Designing a minibinder against a Cetobacterium flavodoxin-like protein

Let's begin with a histidine. It sits on a helix near the end of our target, a flavodoxin-like fold domain-containing protein from Cetobacterium, and side chains from separate stretches of our 91-residue minibinder gather around it.

The target, possibly one domain of the full protein: MEILVIATHPNIKESRVNKVWIETLKKENNVTVRFLDEIYREDKKINVEKEKDFLEKSERVVFQFPFYWYSMPALMREYFDSVLQFGWAYGPKGDALKGKEFLVALSVGAPEYSYMGGSYNNFTITELLRPLEATANAVQMTYLPYFALFDIPRLSDEEIEESAKKYIKHINNEDINHRKFLERLKKENQESSFIDL

The starting binder: SKFEGMTPEDVDPADFMRDMIRQLISKMDEKAKELGLNPSKLSEVIAYMEEIMKELLEDEVYRKLLDYPVFSEDELDELIEVAAKYYLKKQ

Structure prediction before any mutation:
Amino acid sequence: MEILVIATHPNIKESRVNKVWIETLKKENNVTVRFLDEIYREDKKINVEKEKDFLEKSERVVFQFPFYWYSMPALMREYFDSVLQFGWAYGPKGDALKGKEFLVALSVGAPEYSYMGGSYNNFTITELLRPLEATANAVQMTYLPYFALFDIPRLSDEEIEESAKKYIKHINNEDINHRKFLERLKKENQESSFIDL
Amino acid sequence: SKFEGMTPEDVDPADFMRDMIRQLISKMDEKAKELGLNPSKLSEVIAYMEEIMKELLEDEVYRKLLDYPVFSEDELDELIEVAAKYYLKKQ
Repeated sequence: MEILVIATHPNIKESRVNKVWIETLKKENNVTVRFLDEIYREDKKINVEKEKDFLEKSERVVFQFPFYWYSMPALMREYFDSVLQFGWAYGPKGDALKGKEFLVALSVGAPEYSYMGGSYNNFTITELLRPLEATANAVQMTYLPYFALFDIPRLSDEEIEESAKKYIKHINNEDINHRKFLERLKKENQESSFIDL
Repeated sequence: SKFEGMTPEDVDPADFMRDMIRQLISKMDEKAKELGLNPSKLSEVIAYMEEIMKELLEDEVYRKLLDYPVFSEDELDELIEVAAKYYLKKQ
């Protein structure tokens, strides 16, 4: 499975998690990393045709960013605005991304329990990611369960290293695409007299 | 429950979906025996399993692990269809 990671971080030299995750991802043979802040540092003008080429070659796209102000950093917003073009990603004949997988990977300063009704942040991560889920649907991608690491200021270097292993395991897991799994079960049932589940 | 005390990141999604399917089939069989039903049409089994799914989603262990609404309504409908087809084939 060919995986593309589009990563942004506004403070590229100050994030332990971003550094460890990027280094770990680059060791994976099936993973291509586009760290936008590094690639476009000078002029911040995204090369749209080049980014489209990376997207077209991938089966699963991971959007990795720190969860600042309940959303993505500005450079990730610029990526979506400039790359997901009419007539390519959506609109008439705009099916270039159809059937590709869409996964959000977050680094979060606050603890996980703060993201629930009545807590400090009052909404779940799932609720706060709805605009990205809507984006995935609009470009006909399959929205997958997100990955998140919470409470980062409290974490040891060892916990951050372990998070990178969990992150790699999650993005390589084919069964987080629930529809594909259920379709496989349907085929197994059709092709056999009896299947023990 | 087999998943009690686990976090979503520790659960194999395939194992969880297979367990949901098994629960739908088991509770369908119980309902059929209790009410003297013998449904033979896919649409009839699906309708009963939709009610059973609503009951299953009231279980806090399942609700925590599904991270609802991470499963879309279409995915839950597909899961029910799979369970209904397995049930009828087993009959």

That histidine is His178, and the target surface continues through Phe181, Leu182, Leu185 and Lys186 to a tail ending in Leu197. Every structure and every effect on binding here is a computational judgment, not a measurement. Each candidate edits the running best binder, and its edits carry forward only if it takes over that role.

1. We start with E75Y, in the binder's fourth helix, where the glutamate rests against target His178. With E75Y in place, predicted binding falls sharply. The binder cannot be placed reliably, so we can only suspect that the ring is too bulky here.

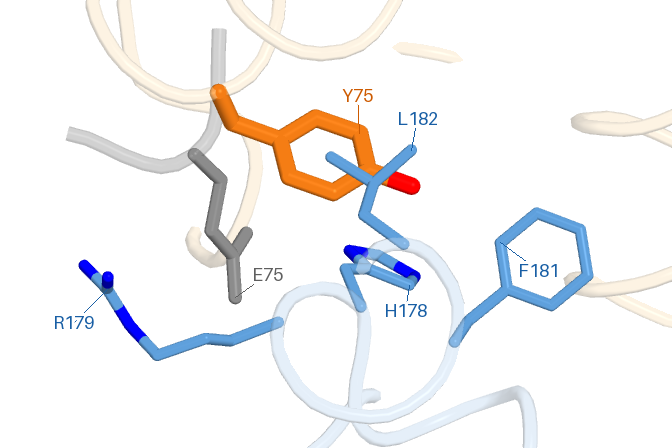
E75Y near target His178 and Arg179, with the old side chain gray, the new one orange and target residues blue. Throughout, dashed lines are the polar contacts of just the one model drawn; only those that persist from model to model count as bonds in the text.

2. P13Y/R18D alters the first helix, where the proline touches target Asp175 and Ile176 and the arginine lies on target Phe181. The modelled complex is likely much looser than with the running best. No trustworthy arrangement emerges, and we cannot divide the blame between the edits.

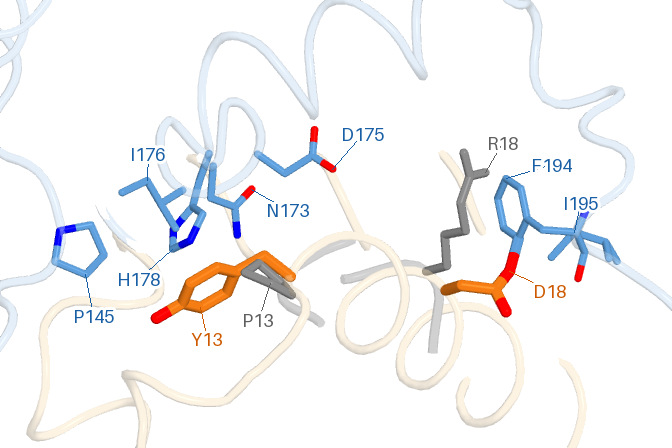
P13Y/R18D, with target residues including Asp175, Ile176 and His178.

3. P13M/K89L replaces that same proline and a fourth-helix lysine that hydrogen-bonds to the target backbone at Asn189 and Ser192. The prediction flags a possible large affinity loss. Again the placement is uncertain; losing either the proline's rigidity or the lysine's bonds could matter.

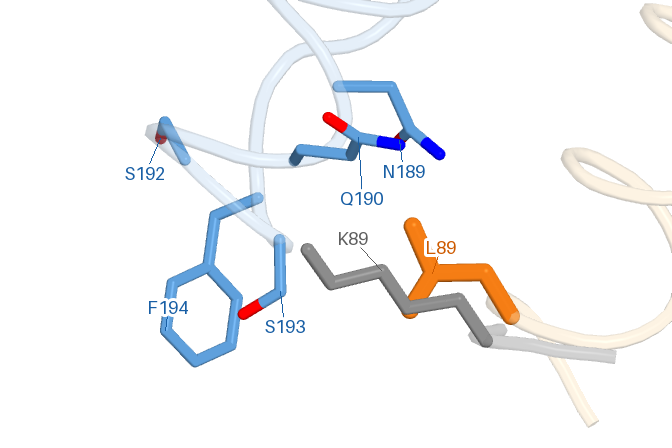
K89L beside target Asn189, Ser192 and Ser193.

4. P69F changes a third-helix proline lying against target Thr126. With it in place, predicted binding rises sharply, giving a new running best. The backbone of Phe69 hydrogen-bonds to target His178, while binder Asp67 takes up Thr126, though binder Asp74 loses its salt bridge to target Arg179. Proline has no amide hydrogen to donate, so freeing the backbone may matter more than adding the ring.

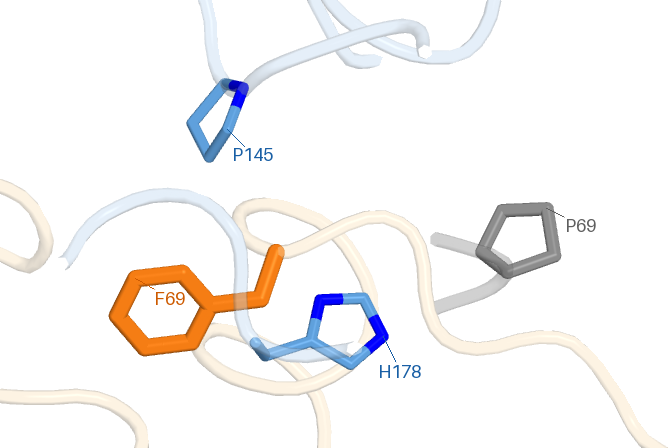
P69F near target Pro145 and His178, with the old binder laid onto the new pose.

5. K85L replaces a fourth-helix lysine touching target Asn189. The modelled complex is likely tighter, and we keep the edit. Leu85 leans on target Lys186, which also forms a salt bridge with binder Glu81. Removing a positive charge beside that target lysine plausibly helps.

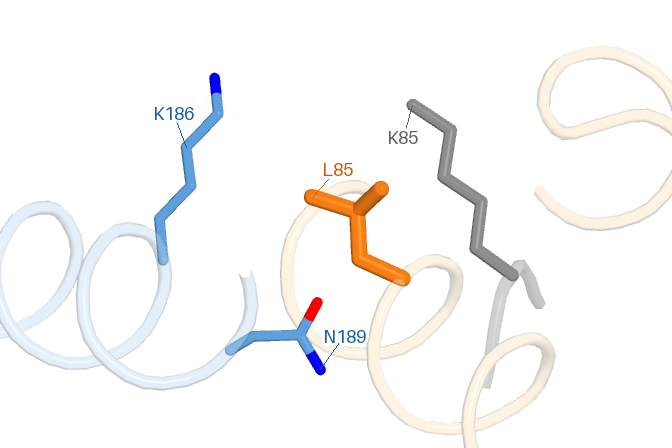
K85L with target Lys186 and Asn189.

6. A14M/F71S changes a first-helix alanine against target Asp175 and Phe181, and a loop phenylalanine against target His178. The calculation points to a possible steep drop in affinity. Met14 keeps the alanine's partners, while Ser71 leaves His178 to hydrogen-bond with target Glu133. Uncovering the histidine may be costly, although crowding by methionine could contribute.

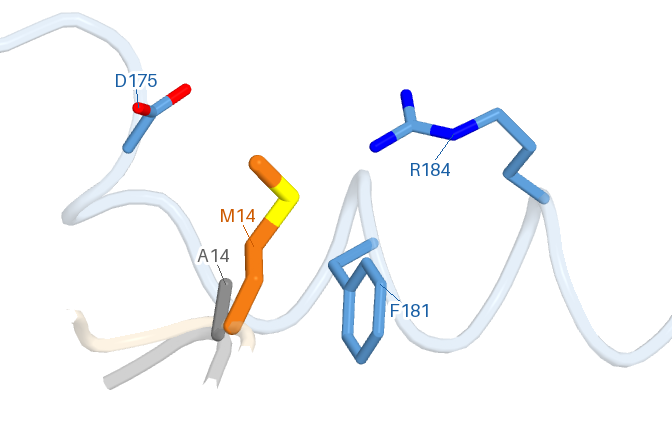
A14M among target Asp175, Phe181 and Arg184.

7. Y68G/E78F removes a third-helix tyrosine resting on target Tyr146, and a fourth-helix glutamate that touches target Leu182 near the like-charged Glu183. Predicted binding rises, and both edits carry forward. Gly68 only grazes the target, but Phe78 spreads over Leu182, Glu183 and Lys186. Trading repulsion for packing is a reasonable explanation, though neither edit is tested alone.

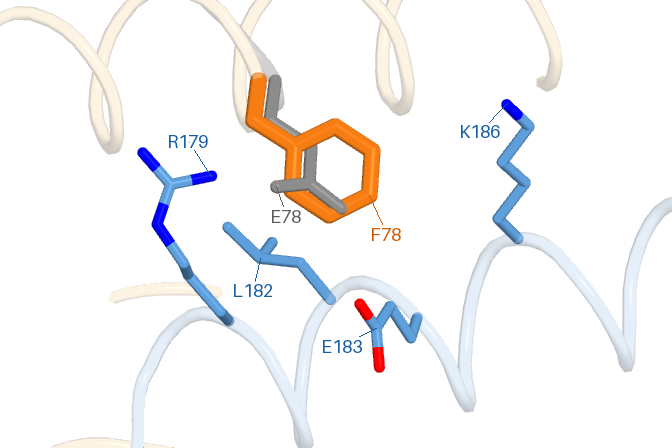
E78F with target Arg179, Leu182, Glu183 and Lys186.

8. Y86H concerns a fourth-helix tyrosine nestled among target Leu185, Asn189, Ile195 and Leu197, with a hydrogen bond to the Leu185 backbone. The modelled complex is likely no different, so tyrosine stays. Histidine keeps the packing without the bond, suggesting that the ring does most of the work.

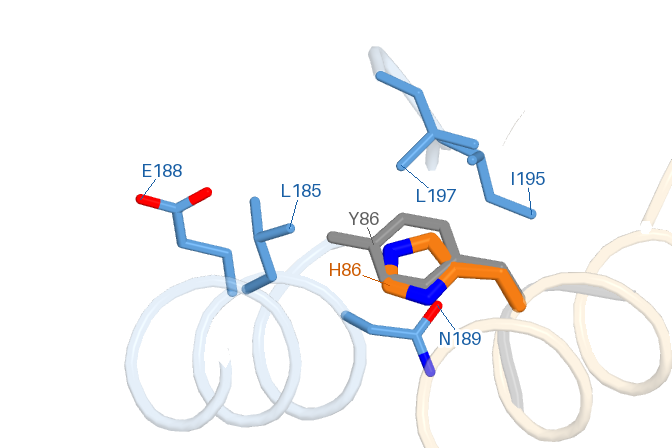
Y86H among target Leu185, Asn189, Ile195 and Leu197.

9. V70N/E75D edits a loop valine touching target Thr126, Tyr143, Pro145 and Tyr146, and the glutamate that now hydrogen-bonds to target His178. The prediction flags a possible affinity loss. Asn70 bonds to target Arg130 but leaves Pro145 and Tyr146, and Asp75 trades His178 for a salt bridge with target Arg179. The new polar contacts apparently do not repay what is lost.

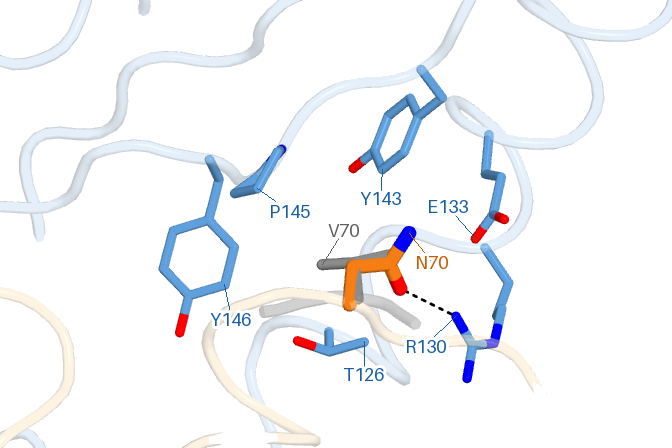
V70N with target Thr126, Arg130, Tyr143, Pro145 and Tyr146.

10. E9Q/G68Y neutralizes a loop glutamate paired with target Lys166 and restores tyrosine where glycine makes little contact. With both in place, predicted binding rises, and this becomes the running best. Gln9 lies on target Phe147 and Tyr68 on target Pro145 and Tyr146, hydrogen-bonding to the target backbone at Ala148 and Tyr146 respectively. Binder Asp10 takes over the Lys166 salt bridge. Either new anchor could explain the gain.

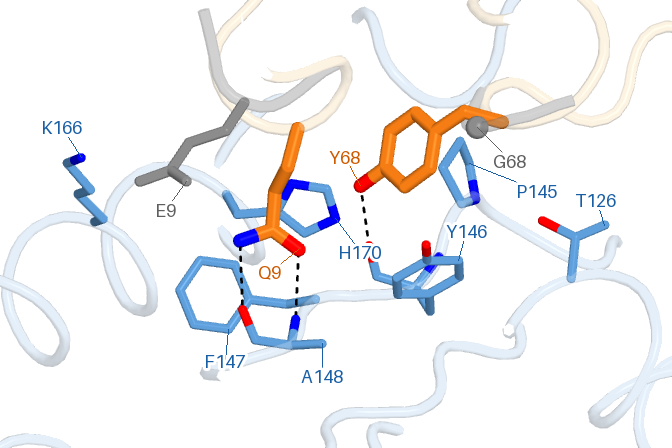
E9Q/G68Y with target Pro145, Tyr146, Phe147, Ala148 and Lys166.

11. R18L revisits the arginine lying on target Phe181. The modelled complex is likely about as tight as before, and we leave the edit behind. Leucine covers the same ring, so the contact probably relies on arginine's hydrocarbon stretch more than its charge.

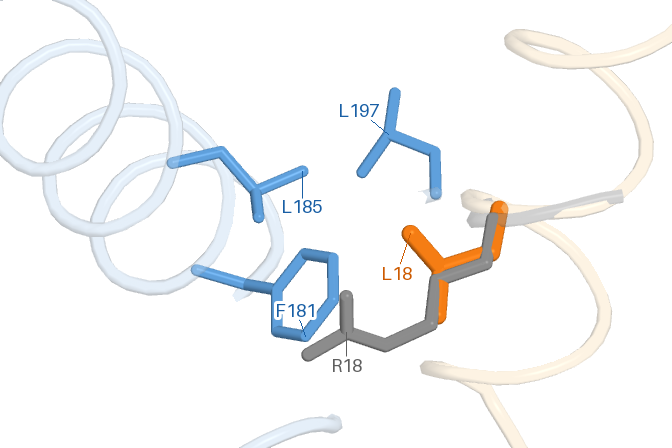
R18L near target Phe181, Leu185 and Leu197.

12. R18V puts a shorter, branched side chain at that same Phe181 contact. The calculation suggests no real change in affinity, and arginine stays. Valine still reaches the ring, so a modest nonpolar surface seems sufficient.

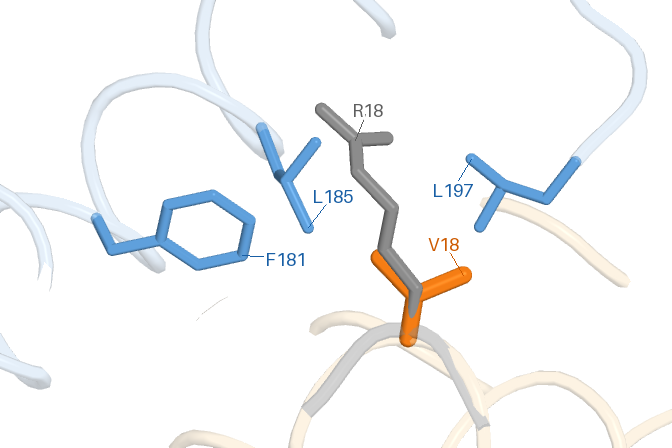
R18V near target Phe181, Leu185 and Leu197.

13. Q9S/F78D shortens the glutamine at target Phe147 and Ala148 and replaces the ring spanning target Arg179, Leu182, Glu183 and Lys186. Predicted binding falls. Ser9 finds no lasting partner, Asp78 hardly reaches the helix, and binder Tyr68 loses its bond to the target backbone. Both replacements seem too short, and aspartate also returns negative charge near Glu183.

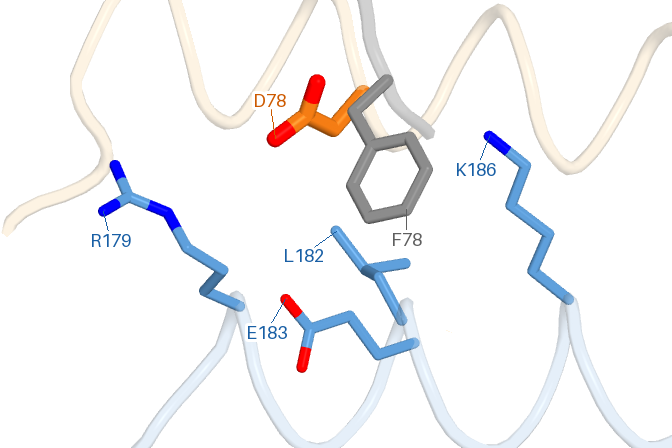
F78D with target Arg179, Leu182, Glu183 and Lys186.

14. R18G/L85H changes the arginine on target Phe181 and the leucine on target Lys186. The modelled complex is likely far looser. Gly18 holds no stable contact, His85 meets target Phe194 instead, and binder Arg22 lets go of target Leu197. Glycine may both remove packing and soften the helix, but we cannot separate its effect from the histidine's.

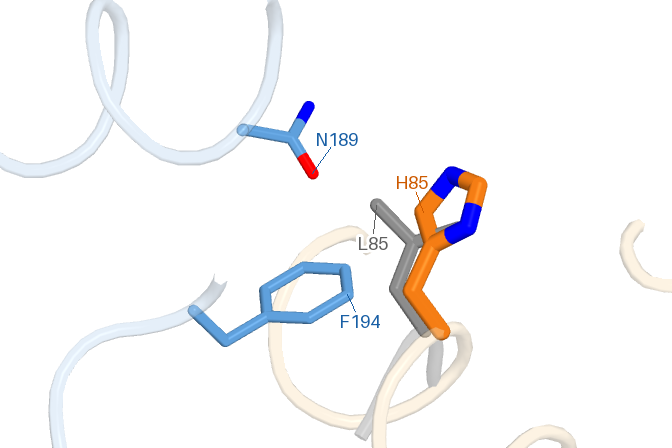
L85H near target Asn189 and Phe194, with the old binder laid onto the new pose.

15. F69L/L85E replaces the phenylalanine at target Pro145 and His178, plus the leucine on target Lys186. The prediction flags a possible draw on affinity, so the running best stands. Leu69 preserves both packing and backbone bond, while Glu85 forms a salt bridge with Lys186. This fits our reading that position 69 benefits from a free backbone amide, and 85 from shedding positive charge.

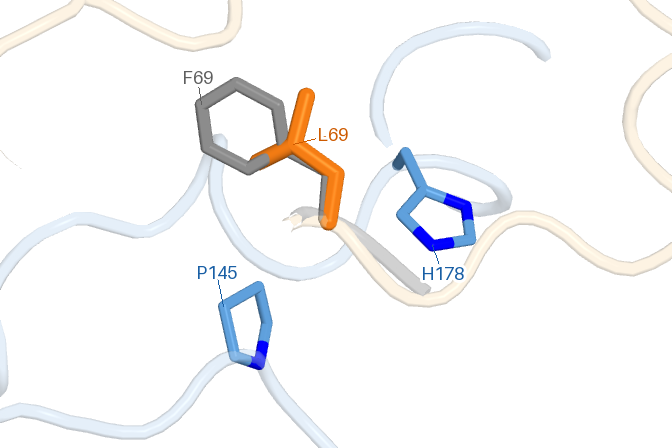
F69L beside target Pro145 and His178.

16. L79Y/E81K alters the fourth helix, where the leucine meets target Leu182 and the glutamate pairs with target Lys186. With these in place, predicted binding drops steeply. There is no dependable pose to inspect, but an oversized ring or two facing lysines could be responsible.

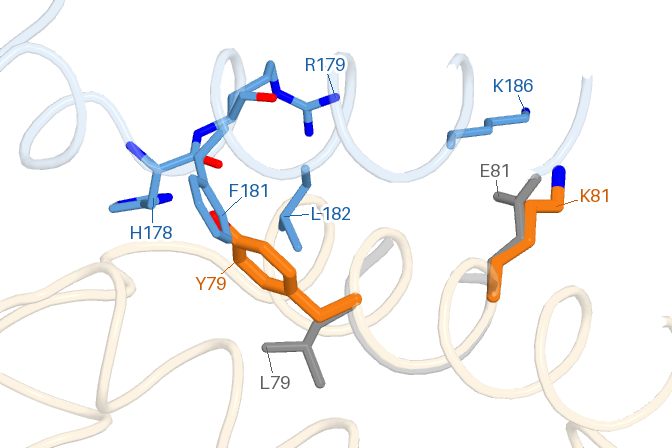
L79Y/E81K laid onto the earlier design's pose, near target Leu182 and Lys186.

17. Q9Y swaps the glutamine that touches target Phe147 and bonds to the Ala148 backbone. The modelled complex is likely much looser than with the running best. Tyrosine merely brushes Ala148, probably because its rigid ring cannot settle against the strand as a flexible amide side chain can.

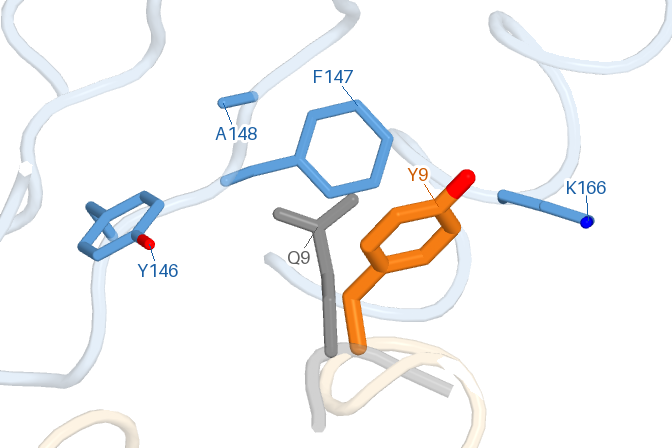
Q9Y with target Tyr146, Phe147, Ala148 and Lys166.

18. R22I replaces a first-helix arginine that lies against target Leu197 and hydrogen-bonds to its backbone. Computed affinity appears unchanged, and the edit is not kept. Isoleucine retains the packing alone, which suggests that the bond is dispensable.

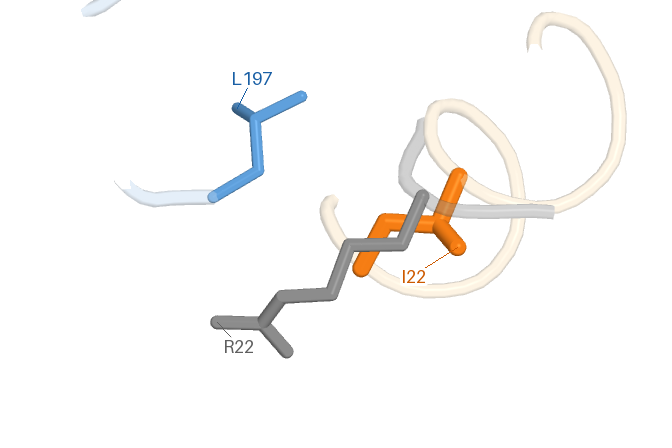
R22I beside target Leu197.

Our overall best is candidate 10, which differs from the start by E9Q/P69F/E78F/K85L and is predicted to bind far better.

Its sequence: SKFEGMTPQDVDPADFMRDMIRQLISKMDEKAKELGLNPSKLSEVIAYMEEIMKELLEDEVYRKLLDYFVFSEDELDFLIEVAALYYLKKQ

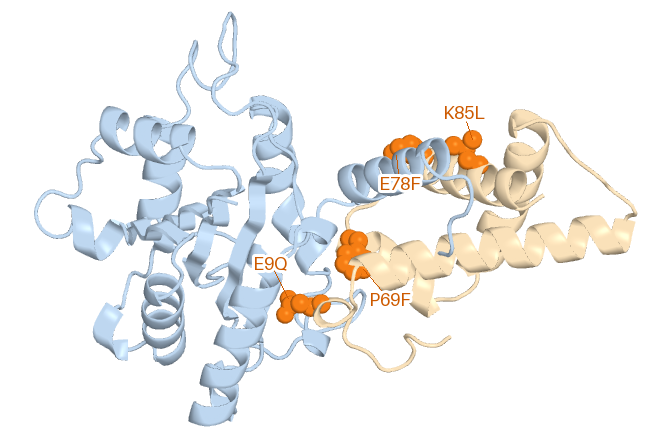
The final complex, with the target pale blue, the binder pale orange and side chains that differ from the start as orange spheres.

So what does this target want? Along its helix, the predictions favor nonpolar cover: binder Met17 and Phe71 around His178, Phe78 and Leu79 on Leu182, and a ring at position 86 between Leu185 and the tail. Beside target Lys186, they favor Glu81 and either leucine or glutamate at 85. Position 69 seems to need a hydrophobic residue with a backbone free to bond to His178, while Gln9 and Tyr68 engage the target backbone at Ala148 and Tyr146. Positions 18 and 22 accept nonpolar replacements that still reach target Phe181 and Leu197.

The predictions argue against tyrosine at binder positions 9 or 75, proline at 69 and lysine at 85. More tentatively, because these edits come in pairs, they discourage replacing Pro13, putting glycine or aspartate at 18, placing small polar residues at 70, 71 or 78, enlarging Leu79 and reversing the charge at 81.